# A nanobody against a RidA family protein

A tyrosine stood out on one loop of the target, a RidA family protein from Micrococcaceae, where several side chains of the starting nanobody gathered around it. The structures and binding changes described here were predicted by a computational model, not observed in experiments.

Target sequence: MYETSLHPYSEIRIAEGGTAYVSGVLPYKEDGSIDRDFETAPQRILDVLGQRLEGQGMSLQDVIKTTVFVTDISWRDAMNEAYLATFTSPMPTRTIVEVRALPQNSPVEIEAIAWKKENS

Starting nanobody: QVQLQESGGGLVQAGGSLRLSCAAAGRTFGIFIMGWFRQAPGKEREFVGTMWLFPGRTYYADSVKGRFIISRDNAKNTVYLQMNSLKPEDTAVYYCAAIDEGYGGDDSYAYWGQGTQVTVSS

A model of the two together, with the target as the first chain:
Amino acid sequence: MYETSLHPYSEIRIAEGGTAYVSGVLPYKEDGSIDRDFETAPQRILDVLGQRLEGQGMSLQDVIKTTVFVTDISWRDAMNEAYLATFTSPMPTRTIVEVRALPQNSPVEIEAIAWKKENS
Amino acid sequence: QVQLQESGGGLVQAGGSLRLSCAAAGRTFGIFIMGWFRQAPGKEREFVGTMWLFPGRTYYADSVKGRFIISRDNAKNTVYLQMNSLKPEDTAVYYCAAIDEGYGGDDSYAYWGQGTQVTVSS
Repeated sequence: MYETSLHPYSEIRIAEGGTAYVSGVLPYKEDGSIDRDFETAPQRILDVLGQRLEGQGMSLQDVIKTTVFVTDISWRDAMNEAYLATFTSPMPTRTIVEVRALPQNSPVEIEAIAWKKENS
Repeated sequence: QVQLQESGGGLVQAGGSLRLSCAAAGRTFGIFIMGWFRQAPGKEREFVGTMWLFPGRTYYADSVKGRFIISRDNAKNTVYLQMNSLKPEDTAVYYCAAIDEGYGGDDSYAYWGQGTQVTVSS
């Protein structure tokens, strides 16, 4: 019998009460490669987050908090534009920070907390 | 760790059809995208199509759009590539691959199958 290796974390966990904790997502293109384009990656990563939530019956409108990691803080204005195109009031809370590196040499990563009332 | 195994390759005449299967075994939660790629002799490996496993969206390279269809059997951890109207240019080794965000170095795809040969005769 072959042993399988354990995955070291969950992509998403739903706590009792309906709070979802979403591990960081990257701006995957349709073919699975990383979108590194300043003009497209900010919207793409929000769309990827939405697809991750959709798998749990949630949507971007259920997001209450995001943390954004960038490798270049000058991306903040492009992230602002993507947020305004994606979210409506009440906006999720947000921290954005510059980091030295991200997995797969991605320019951006987002983790999130979402909440939706159970049995919705 | 996820093990991927392709099957269904073979020899087929131009205009014909084949269905490839990619069975995933082992720990499979966390798999988010399943992809199909192909590599002809002397060429770079190229994208064929992906399925984003929930809600089941599919995307295709222009060269196969309208001829190839990716589907999934929800209960079986199996993704299929239905290849229709095959052309000699479709001759290649076909690989399935999976994105598992906890694994994978510089490549998003952490797991690759061994490949299955598809040969389309004119």

Residues are numbered sequentially along each chain, without an antibody numbering scheme. Each mutant was compared with the parent, the best design up to that point.

## Isoleucine in place of Arg27

Arg27, in the nanobody's CDR1, lay against target Leu6 and His7. With isoleucine there, the mutant was predicted to bind better and became the parent. Ile27 touched only Leu6, a greasy neighbor that probably suited it better than it suited charged arginine.

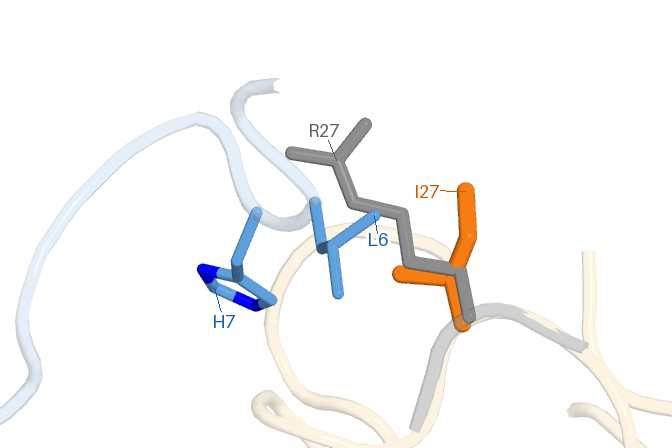
Isoleucine (orange) in place of Arg27 (gray, overlaid on the new pose), beside target Leu6 and His7 (blue). Throughout, dashed lines are the polar contacts of just the one model drawn; the text goes by what most predictions agree on, which may be fewer bonds.

## Arginine in place of Tyr109

Tyr109, in CDR3, rested on target Asp31 and Gly32 and hydrogen-bonded to the Asp31 backbone. The arginine mutant was expected to be a much weaker binder. It had no reliable pose, suggesting that a positive charge near Asp31 could not replace the ring's fit.

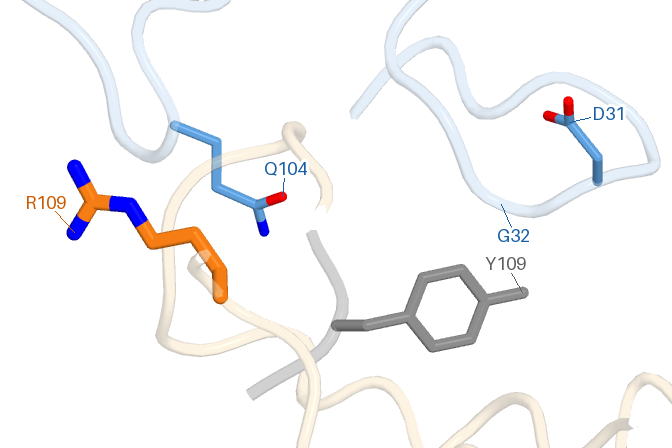
Arginine in place of Tyr109, overlaid on the parent's pose, with target Asp31, Gly32 and Gln104.

## Tyrosine in place of Arg57, asparagine in place of Tyr109

Arg57, in CDR2, made a salt bridge with target Glu54 and a hydrogen bond to Gln51, while Tyr109 covered target Asp31 and Gly32. This double mutant was predicted to bind far worse. Again no dependable pose emerged. Losing Tyr109 may have sufficed, but the two effects could not be separated.

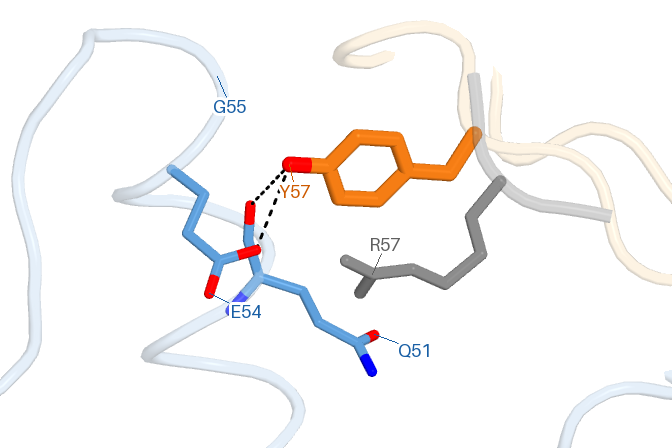
Tyrosine in place of Arg57, with target Gln51, Glu54 and Gly55.

## Serine in place of Phe29, isoleucine in place of Phe54

Phe29 in CDR1 contacted target Leu6, and Phe54 in CDR2 only grazed target Gln51. The mutant was expected to be a stronger binder, and both substitutions were carried forward. Ser29 just brushed target His7 and Glu11, while Ile54 settled against helical Gly55. Smaller side chains may have eased the fit, though neither could be credited alone.

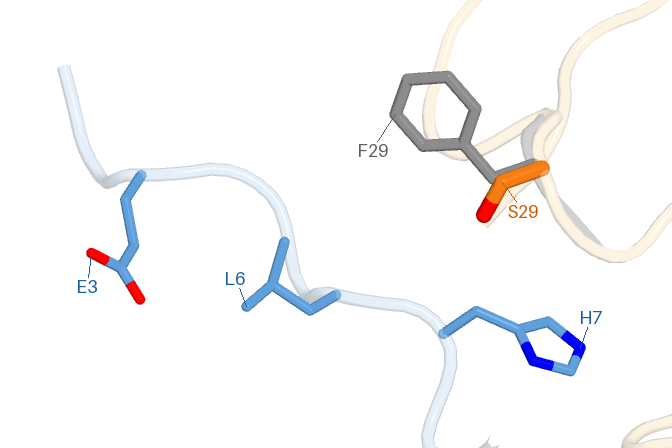
Serine in place of Phe29, with target Glu3, Leu6 and His7.

## Phenylalanine in place of Ile99

Ile99, in CDR3, sat against target Tyr28 and Gly32. Phenylalanine was predicted to make binding much worse. The ring kept both contacts, but the nanobody's Gly102 and Ser108 lost hydrogen bonds to target Tyr9 and Gly32, respectively. Its bulk probably displaced the rest of CDR3.

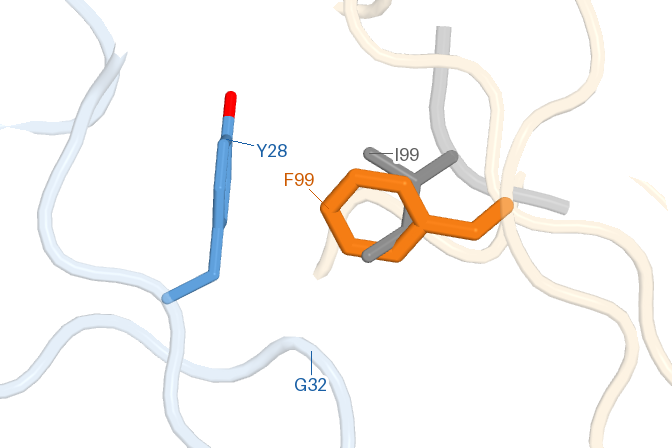
Phenylalanine in place of Ile99, with target Tyr28 and Gly32.

## Leucine in place of Phe32

The nanobody's Phe32, in CDR1, leaned on target Tyr28. The leucine mutant was predicted to bind better and took over as parent. Leu32 met target Glu11 and Arg52 instead, while the nanobody's Ile33 reached Tyr28 and its Ile54 reached Arg52. This repacking apparently outweighed the loss of a salt bridge from Glu101 to target Arg52.

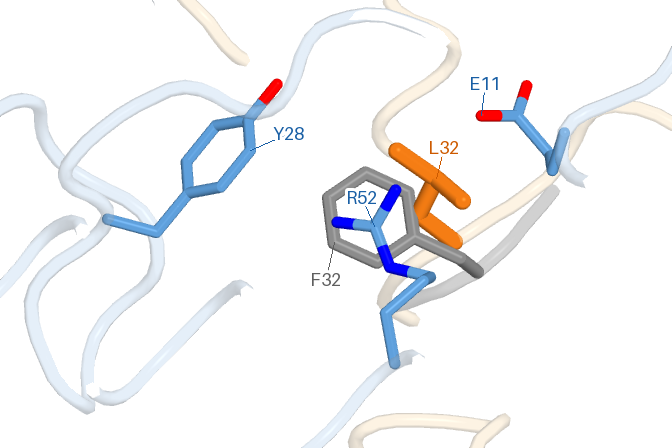
Leucine in place of Phe32, with target Glu11, Tyr28 and Arg52.

## Lysine in place of Leu32

Leu32 now lay against target Glu11 and Arg52. With lysine there, the nanobody was expected to be a weaker binder. Lys32 kept both neighbors and the Glu101 salt bridge returned, but Ile54 lost contact with target Arg52, and Glu101 with target Leu26. A positive charge beside Arg52 was probably unwelcome.

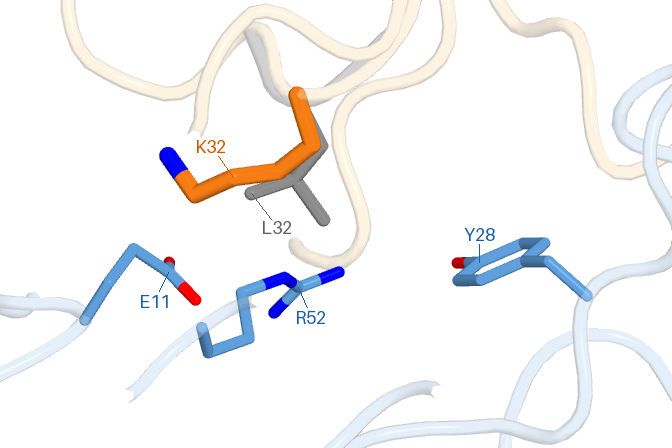
Lysine in place of Leu32, with target Glu11, Tyr28 and Arg52.

## Histidine in place of Trp52

Trp52, in CDR2, spanned target Tyr28, Glu30, Val48 and Gln51 and hydrogen-bonded to the Glu30 backbone. The histidine mutant was predicted to bind far worse. Only the hydrogen bond survived at this position, so the smaller ring was probably unable to bridge loop and helix.

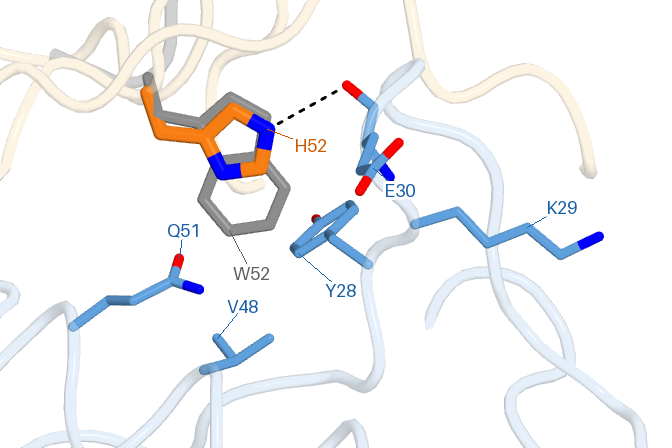
Histidine in place of Trp52, with target Tyr28, Lys29, Glu30, Val48 and Gln51.

## Valine in place of Ile33, tryptophan in place of Glu101

Ile33 in CDR1 touched target Tyr28. Glu101 in CDR3 hydrogen-bonded to that tyrosine and contacted target Leu26, though it lay near the like-charged Glu11. Together, the substitutions were expected to give a much weaker binder. The pose shifted, Val33 made no lasting contact, and Trp101 moved to target His7, Tyr9 and Ser10. Releasing Tyr28 at both positions probably cost more than removing the repulsion gained.

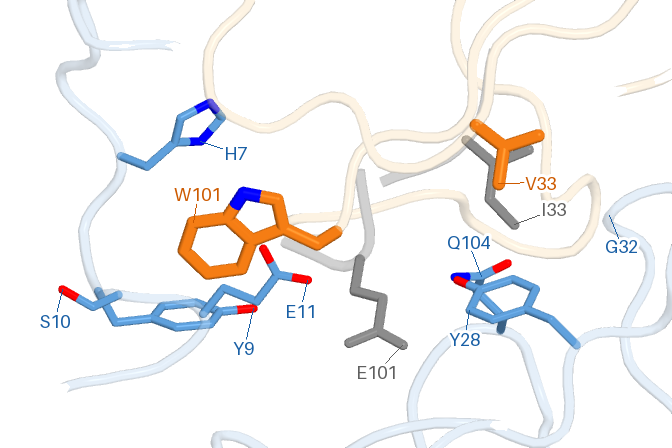
Tryptophan in place of Glu101 and valine in place of Ile33, with target residues including His7, Tyr9, Ser10 and Tyr28.

## Leucine in place of Ser108

Ser108, in CDR3, hydrogen-bonded to the backbone of target Gly32. Binding was predicted to be far worse with leucine. The mutant found no convincing pose, plausibly because leucine lacked the hydroxyl and needed more room.

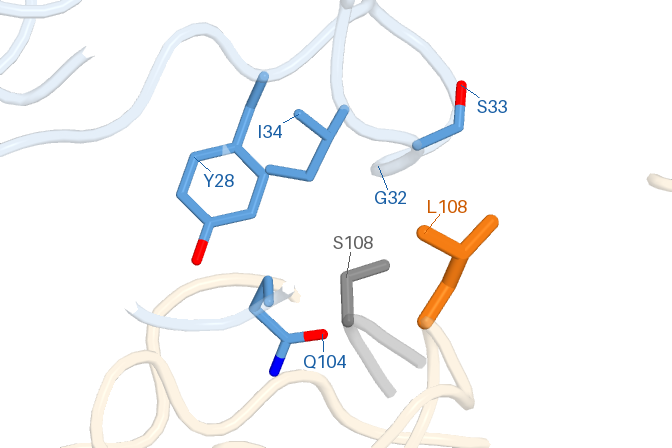
Leucine in place of Ser108, with target residues including Gly32, Ser33 and Gln104.

## Glutamate in place of Tyr59

Tyr59, in CDR2, rested on target Glu30 and hydrogen-bonded to Gln51. This mutant was expected to be a far weaker binder. Glu59 hardly reached Glu30, the pose moved, and Ile27 left target Ser5, Leu6 and His7. Losing the ring and bringing two negative charges together were the likely causes.

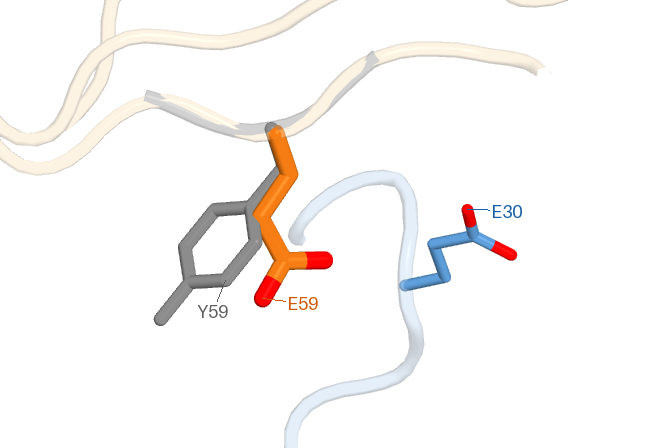
Glutamate in place of Tyr59, with target Glu30 and the parent overlaid on the new pose.

## Threonine in place of Ile99, asparagine in place of Asp100

In CDR3, Ile99 contacted target Tyr28 and Gly32, and Asp100 hydrogen-bonded to target His7. The pair of substitutions was predicted to make binding much worse. Thr99 scarcely met its neighbors, and Asn100 traded His7 for a backbone hydrogen bond with target Gln104. Either loss could have been responsible.

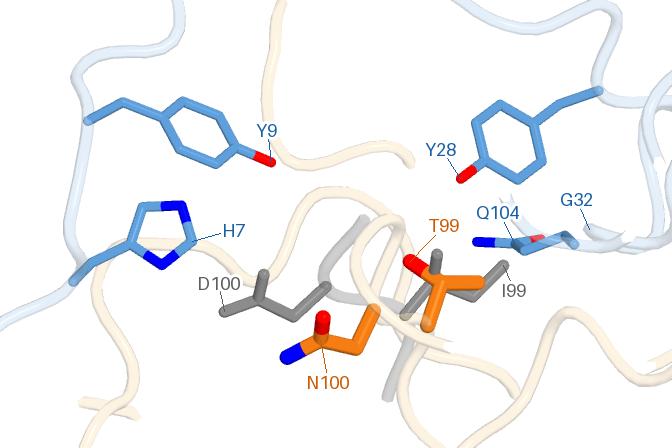
Threonine in place of Ile99 and asparagine in place of Asp100, with target His7, Tyr9, Tyr28, Gly32 and Gln104.

## Asparagine in place of Gly30, tyrosine in place of Asp107

Gly30 in CDR1 skimmed target His7 and Glu11, as Asp107 in CDR3 did target Gln104. The mutant was expected to be a weaker binder. Yet Asn30 touched His7 and hydrogen-bonded to target Glu11 and the Tyr9 backbone, while Tyr107 stayed peripheral. These contacts did not explain the decline.

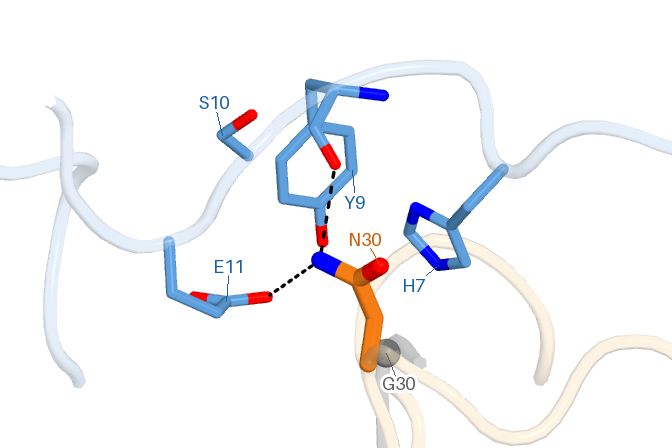
Asparagine in place of Gly30, with target His7, Tyr9, Ser10 and Glu11.

## Valine in place of Ile27

By now Ile27 lay along target Ser5, Leu6 and His7. The valine mutant was predicted to bind about equally well, and the parent was retained. Val27 kept all three contacts, suggesting that either branched hydrophobic side chain would serve.

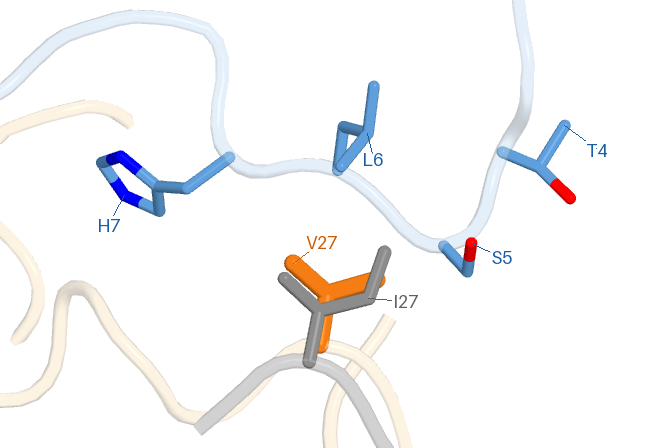
Valine in place of Ile27, with target Thr4, Ser5, Leu6 and His7.

## Asparagine in place of Asp106

Asp106, in CDR3, made only glancing contact with target Arg36, Gln104 and Asn105. Asparagine left predicted binding essentially unchanged and was not adopted. It added a hydrogen bond to Asn105, probably worth little at the interface's edge.

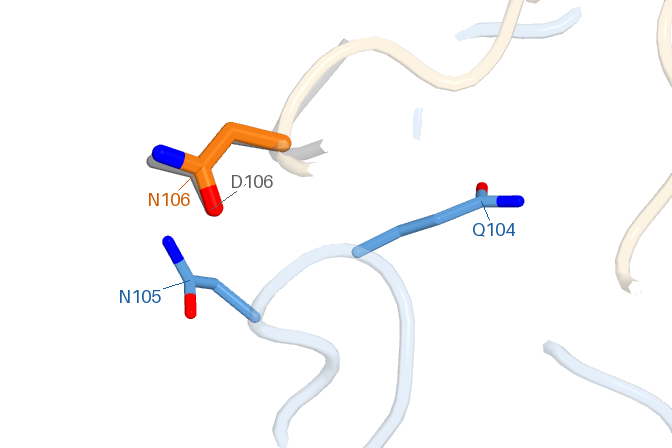
Asparagine in place of Asp106, with target Gln104 and Asn105.

## The resulting nanobody

The best design carried isoleucine in place of Arg27, serine in place of Phe29, leucine in place of Phe32 and isoleucine in place of Phe54. It was predicted to bind far better than the starting nanobody, with a confidently modelled interface.

Final sequence: QVQLQESGGGLVQAGGSLRLSCAAAGITSGILIMGWFRQAPGKEREFVGTMWLIPGRTYYADSVKGRFIISRDNAKNTVYLQMNSLKPEDTAVYYCAAIDEGYGGDDSYAYWGQGTQVTVSS

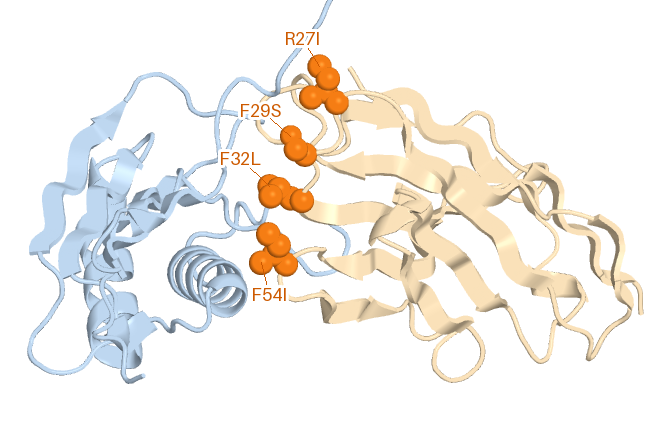
The whole final complex, with the target pale blue, the nanobody pale orange and the substituted side chains as orange spheres.

## What the target wanted

The predictions favored a close fit around the target loop from Tyr28 to Gly32. On the nanobody, that meant large aromatics at Trp52, Tyr59 and Tyr109, a medium aliphatic side chain at Ile99, and a small hydrogen-bonding one at Ser108. Ile33, Arg57, Asp100 and Glu101 also seemed worth keeping, although they were changed only in double mutants.

Modest hydrophobic side chains were favored at nanobody position 27, beside target Leu6, and position 32, beside target Arg52. Serine at 29 and isoleucine at 54 were supported only as a pair.

The predictions argued against extra bulk at nanobody positions 99 and 108, a smaller ring at 52, positive charge at 32 or 109, and negative charge facing target Glu30. Added hydrogen bonds or salt bridges did not by themselves ensure better predicted binding.